# Fitting a nanobody to an aromatic and acidic site on a DUF3277 protein

The site on this DUF3277 domain-containing protein posed a mixed chemical problem: aromatic side chains on its strands lay beside a loop rich in carboxylates. A binder had to cover nonpolar surface while accommodating charged groups that are costly to remove from water. Every structure and outcome described here was predicted, and none was measured.

Target sequence: MELTHVIVPKTSIGGVTIGENISKVQARLSGRYKTENGAHSLTIENGLITAYHDADGIISALSCNADFKGNFENRLWPGMTVADVLKHSRQQVAWSGFVQIDQISGVGLSLPEECDDFDALTDHLDLDFVFNELWVYVF

Starting nanobody (VHH): QLQLVESGGGLVQAGGSMRLSCAASGFTLGPYVGWHRQAPGKQRELVAKILFGRIYYDDSVKGRFTISRDNTKNTVYLQMNSLKVEDTAVYYCAAKLVIDDEPYSYWGQGTQVTVSS

Predicted starting complex, target first:
């Protein structure tokens, strides 16, 4: 398979889909893309896309890094700054370590590891802070 | 009734070990589970978390504490080894999940861990 530039909340990044088995995904990508297995992840192209999976290999979440060329509705993309988020959204809330905008479920930007919450996005982050990961999830 | 119940706390000598458990009832644990602690006069701090299989530890406990979960028992654990006096705190488990597109956070009532010299 060839990776796309499409981000679908709750569903997929680049054509890699939540609910798929990572062994089948890895087999479809073999010979075209670099892949690496972790304990709970399949990393594609050095983290361009990462699939997070359970013990049976079933994908439950996906992330992409700032090299990924796609975006969600020109509103969310990996590599955007705090200033960009504020420009492209009316509401920003913390959810389980992610920034959710405008009540859009199943897609968000990763907060720093030590952060789980904020009252305002700028409480702990400068306007030029860069969000290096975008996540897609079903919860 | 939806709740998290911590157990396993108590008094332990420095250098000792202790295992905390946190059982969820009334709901199934989701992709986020965590342990926090609050020492007297300090803010509650994140100790460890699991988020979609990705595990984080605070630098102060890295190498000494291990978070794990058993989905068949709907339970989260914190194995604490090489305990220090500065680990003395009330330990809280947390679960975060989304139900019908609404976010929910559940916290236990806490279990006291006291490390004596």
């Amino acid at each position: 398979m060839e990776l796309t530039h499409v981000i679908v909340p709750k569903t997929s990044i680049g054509g890699v889909t939540i609910g798929e088995n990572i062994s089948k995904v890895q087999a479809r990508l073999s010979g075209r893309y670099k892949t690496e297995n972790g304990a709970h992840s399949l990393t594609i192209e050095n983290g361009l896309i990462t699939a997070y999976h359970d013990a049976d290999g079933i994908i439950s979440a996906l992330s992409c890094n700032a090299d990924f060329k796609g975006n969600f509705e020109n509103r969310l993309w990996p590599g955007m700054t705090v200033a960009d988020v504020l420009k492209h959204s009316r509401q920003q809330v913390a959810w389980s370590g992610f920034v959710q905008i405008d009540q859009i479920s199943g897609v968000g930007l990763s907060l720093p590891e030590e952060c789980d919450d904020f009252d305002a996005l700028t409480d702990h982050l400068d306007l030029d802070f860069v969000f290096n990961e975008l996540w897609v999830y079903v919860f | 009734q939806l709740q998290l119940v911590e157990s396993g706390g108590g008094l332990v000598q420095a250098g000792g070990s202790m295992r905390l458990s946190c059982a969820a009832s009334g709901f199934t644990l989701g992709p986020y589970v965590g342990w926090h602690r609050q020492a007297p006069g300090k803010q509650r701090e994140l100790v460890a978390k699991i988020l979609f299989g990705r595990i984080y530890y605070d630098d102060s406990v890295k190498g000494r504490f291990t978070i794990s979960r058993d989905n068949t028992k709907n339970t989260v654990y914190l194995q604490m080894n090489s305990l220090k006096v500065e680990d003395t705190a009330v330990y809280y488990c947390a679960a975060k999940l989304v139900i019908d597109d609404e976010p929910y956070s559940y916290w236990g009532q806490g279990t006291q861990v006291t490390v004596s010299s």

Residues are numbered sequentially along each chain, not by an antibody scheme. Each round compared one swap in the binder with the parent sequence, the best design up to that point.

## 1. Y32K

Binder Y32, in CDR1, lay against target D116 and hydrogen-bonded to it. With lysine there, the design ranked lower. No reliable pose emerged, but a positive charge near the acidic loop apparently could not replace the phenol.

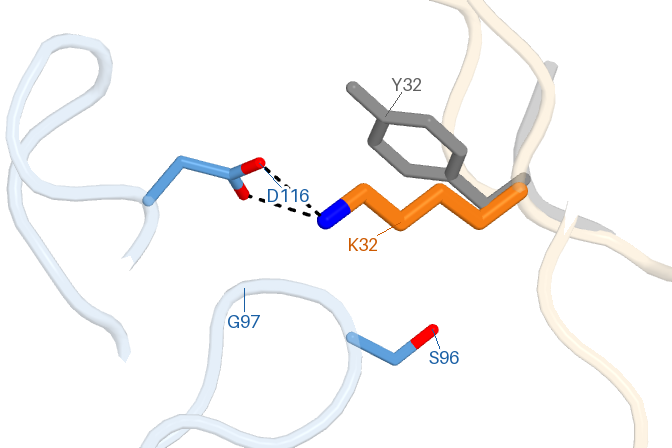
Y32K beside target S96, G97 and D116, with the old side chain gray, the new one orange and target residues blue. These views use one predicted model apiece and draw its polar contacts as dashes; the text counts only contacts that most of the models share.

## 2. F52M

This swap put methionine in place of F52 in CDR2, whose ring rested on target S60, A61, W135 and Y137. The variant ranked lower and could not be placed with confidence. A flexible chain may have matched this aromatic patch less well than a flat ring.

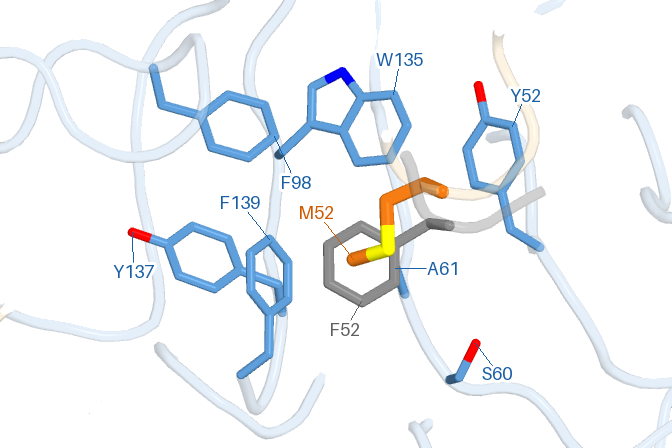
F52M among target Y52, S60, A61, F98, W135, Y137 and F139.

## 3. P31G

P31 in CDR1, which touched target F139, became glycine. A lower rank followed, and the binding geometry was uncertain. Glycine probably gave up both nonpolar surface and the backbone restraint of proline.

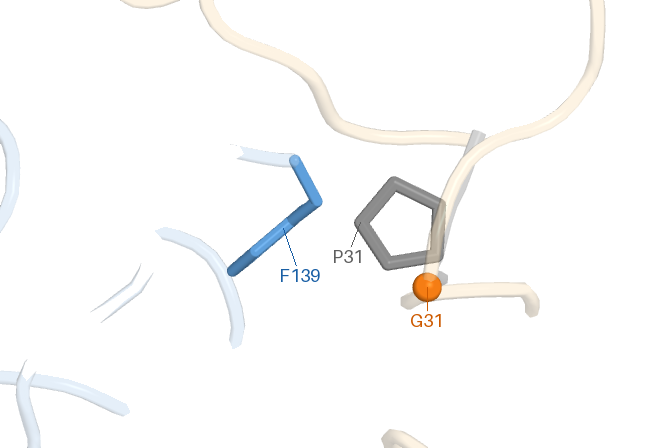
P31G next to target F139.

## 4. Y32H

Histidine replaced binder Y32, the hydrogen-bond partner of target D116. This design ranked lower, with no dependable model of the complex. Although aromatic and able to donate a hydrogen bond, histidine may have been too short to reach the carboxylate.

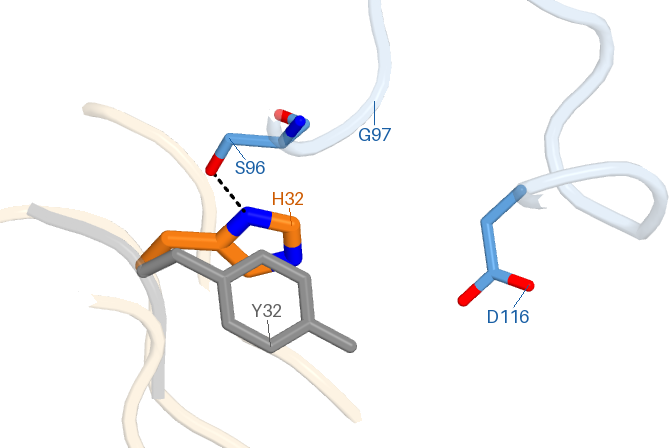
Y32H with target S96, G97 and D116.

## 5. Y32N

The same tyrosine, facing target D116, was exchanged for asparagine. The result ranked below the parent sequence. Its contacts could not be assigned, though a small amide plausibly lacked the reach and surface of tyrosine.

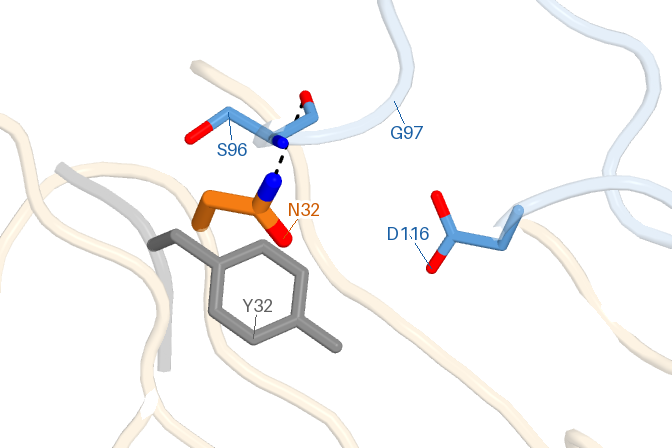
Y32N near target S96, G97 and D116.

## 6. L51F

L51 in CDR2 sat against target F98 and was changed to phenylalanine. The swap ranked lower and left the pose unresolved. One possible reason is that the larger, rigid ring crowded a space suited to leucine.

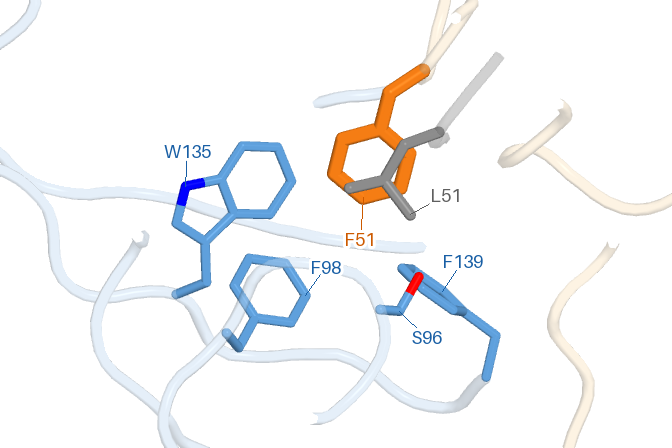
L51F alongside target S96, F98, W135 and F139.

## 7. L97T

Threonine replaced L97, a CDR3 residue without persistent target contact. The design ranked higher and became the parent sequence. T97 made no lasting contact either, but binder Y32 now touched target F139. The effect was presumably indirect, perhaps through the shape of CDR3; the contacts did not establish a cause.

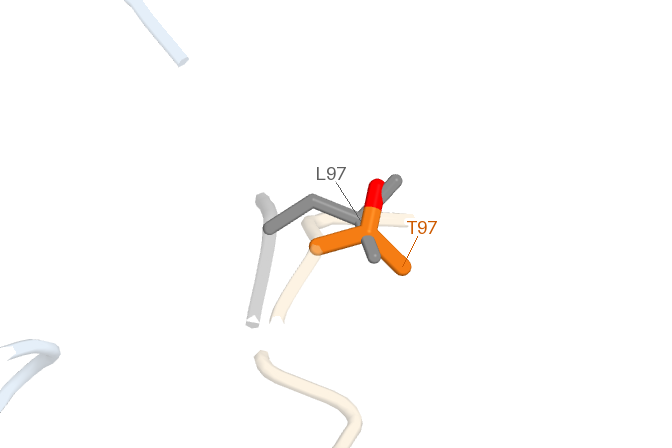
L97T, with no target residue close enough to be drawn.

## 8. K49N

K49 in CDR2 formed a salt bridge with target D116 and a hydrogen bond to the backbone of target E113. Asparagine in its place ranked far lower. N49 held no stable contact, while binder Y32 lost target F139 and binder Y56 lost target E114. The long, charged lysine seemed to anchor the binder at the acidic loop.

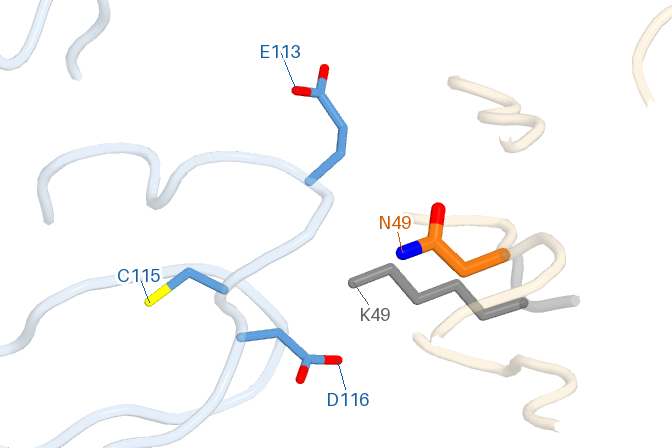
K49N facing target E113, C115 and D116.

## 9. P31V

Valine was tried at binder P31, which lay on target F139. The variant ranked far below the parent sequence. V31 still touched F139, but the neighbouring binder Y32 no longer did. Together with the glycine result, this suggested that proline shaped CDR1 as well as supplying nonpolar surface.

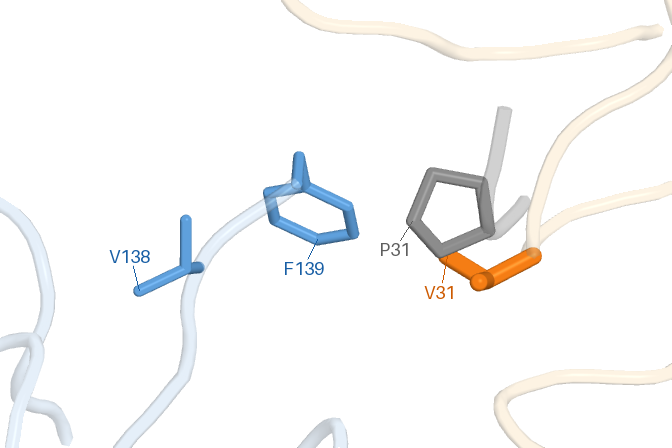
P31V beside target V138 and F139.

## 10. V98E

V98 in CDR3, in contact with target W95 and F139, became glutamate. This design ranked higher, and the swap was carried forward with L97T. E98 kept both aromatic contacts and added hydrogen bonds to target Q100 and S105. Its methylene groups probably stood in for valine while its carboxylate reached polar partners.

Elsewhere in the binder, K49 gained a hydrogen bond to the backbone of target C115, K96 met target W95 and D101 met target S105, although Y32 lost target F139.

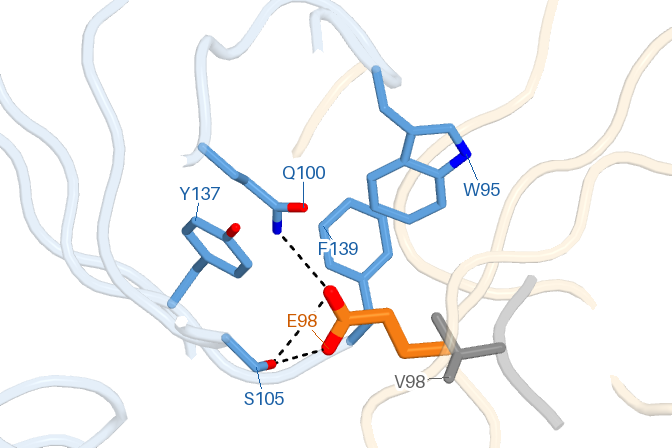
V98E with target W95, Q100, S105, Y137 and F139.

## 11. F52L

Leucine replaced binder F52, which by now touched target Y52, S60, A61, F98, W135, Y137 and F139. It ranked lower. L52 retained A61, F98, W135 and Y137 but lost the others, and new contacts from binder L51 to target S96 and G97 evidently did not compensate. Leucine appeared too small to span the patch.

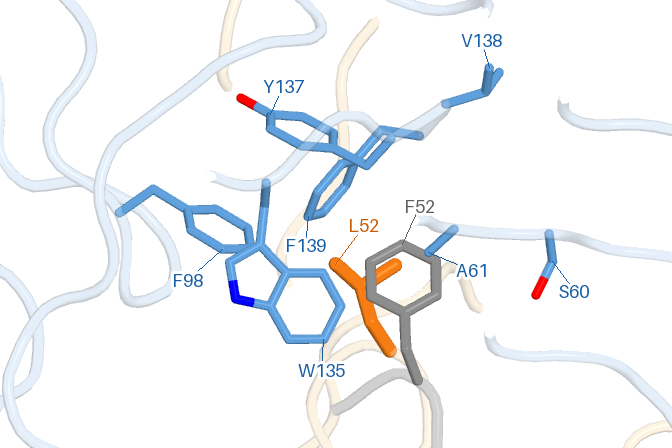
F52L among target S60, A61, F98, W135, Y137 and F139.

## 12. Y32T

Binder Y32, then resting on target S96 and D116 and hydrogen-bonded to the latter, was swapped for threonine. The outcome was a lower rank. T32 bonded to S96 instead, and binder K49 lost its salt bridge with D116. Tyrosine may therefore have helped organize the contacts around that carboxylate, consistent with the earlier swaps here.

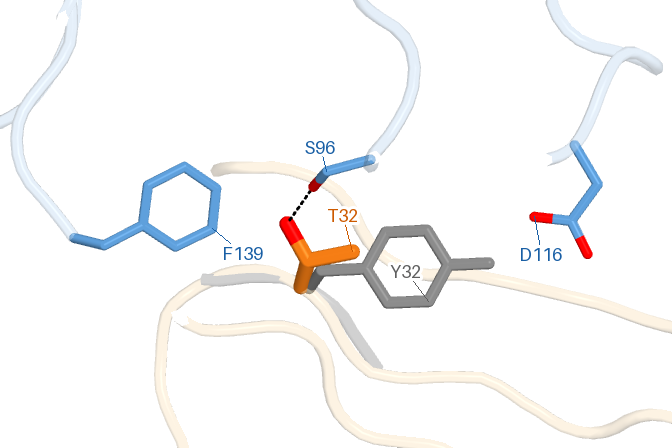
Y32T near target S96, D116 and F139.

## 13. K49N

Asparagine was introduced at binder K49 in the parent sequence containing E98, where the lysine bonded to the backbone of target E113 and C115 and paired with D116. The design ranked lower. N49 only grazed E113, and binder R54 lost its packing against target Y52. In both backgrounds, a short neutral amide seemed unable to engage the acidic loop.

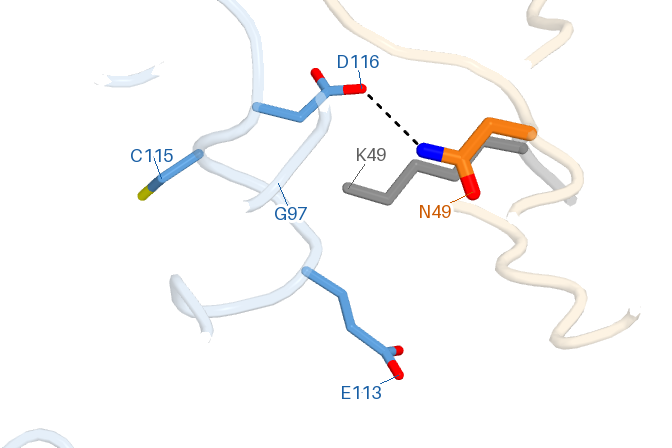
K49N with target G97, E113, C115 and D116.

## 14. F52R

Arginine took the place of binder F52 on the patch around target F98, W135 and Y137. This variant ranked far lower, and no trustworthy pose was obtained. Burying a charged group among largely nonpolar residues was probably costly.

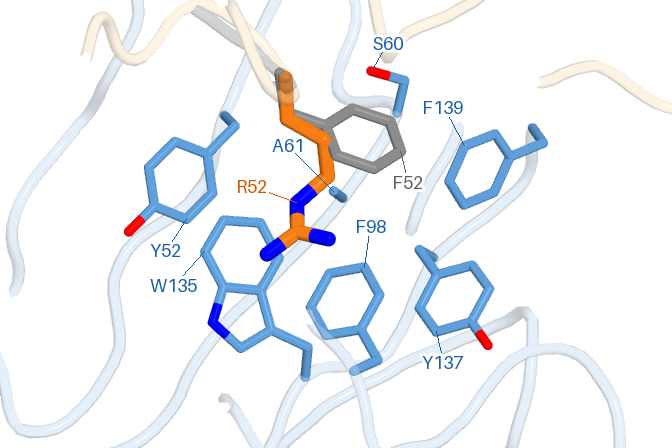
F52R laid onto the earlier design's pose, with target Y52, S60, A61, F98, W135, Y137 and F139.

## 15. F52Y

Tyrosine added a hydroxyl to binder F52 on the same aromatic patch. The design ranked below its parent sequence. The new ring kept every partner except target F98, and binder Y32 and L51 gained target F139. However, binder K49 lost its bond to target C115, K96 its salt bridge with target D117, and E98 its packing on target W95. Accommodating the hydroxyl may have shifted the binder.

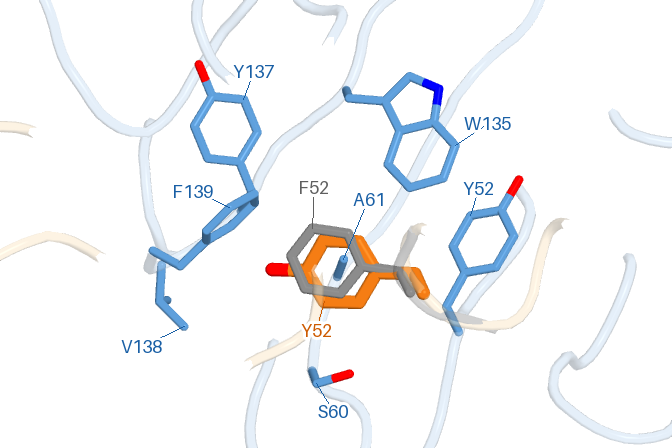
Binder F52Y among target Y52, S60, A61, W135, Y137 and F139.

## 16. P103R

P103 in CDR3, which lay against target W95, became arginine. The swap ranked higher and was kept. R103 preserved the W95 contact and added a hydrogen bond to target Q100. Like E98, it probably benefited from being long enough to cover the ring and reach a polar neighbour.

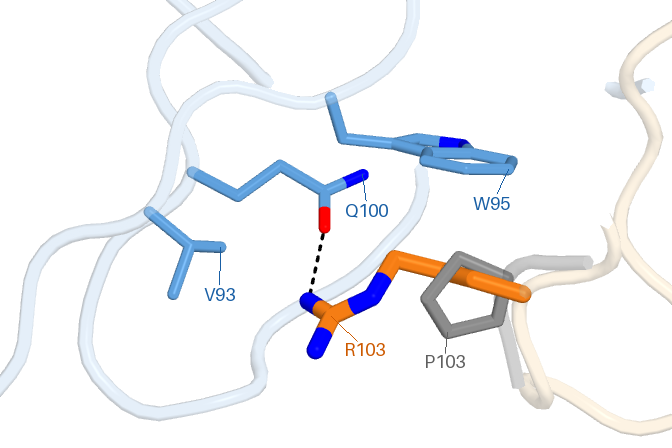
P103R beside target V93, W95 and Q100.

## The final design and the preferences of the site

The best design carried L97T/V98E/P103R. It ranked far higher than the starting nanobody, and its interface was predicted with confidence.

Final sequence: QLQLVESGGGLVQAGGSMRLSCAASGFTLGPYVGWHRQAPGKQRELVAKILFGRIYYDDSVKGRFTISRDNTKNTVYLQMNSLKVEDTAVYYCAAKTEIDDERYSYWGQGTQVTVSS

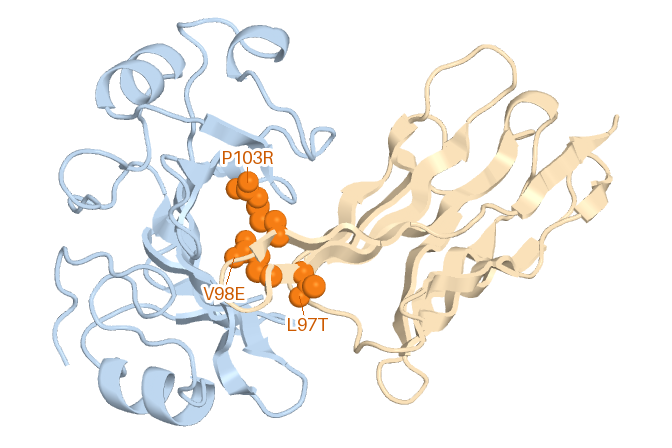
The final complex, with the target pale blue, the binder pale orange and side chains that differ from the start as orange spheres.

On the target's aromatic surface, the predictions favored phenylalanine at binder position 52, leucine at 51 and proline at 31. At the acidic loop they favored binder Y32 and K49, both directed at target D116. Binder R54 and K96 supplied further modelled salt bridges, to target E113 and E133 and to D116 and D117 respectively, but were never varied.

The predicted gains all came from CDR3: threonine at 97, apparently acting indirectly, and glutamate at 98 and arginine at 103, whose long side chains lay on target W95 while their polar ends reached target Q100. The predictions argued against aliphatic, charged or hydroxyl-bearing replacements for binder F52, extra bulk at 51, removal of the proline at 31 or the tyrosine at 32, and a short neutral residue at 49.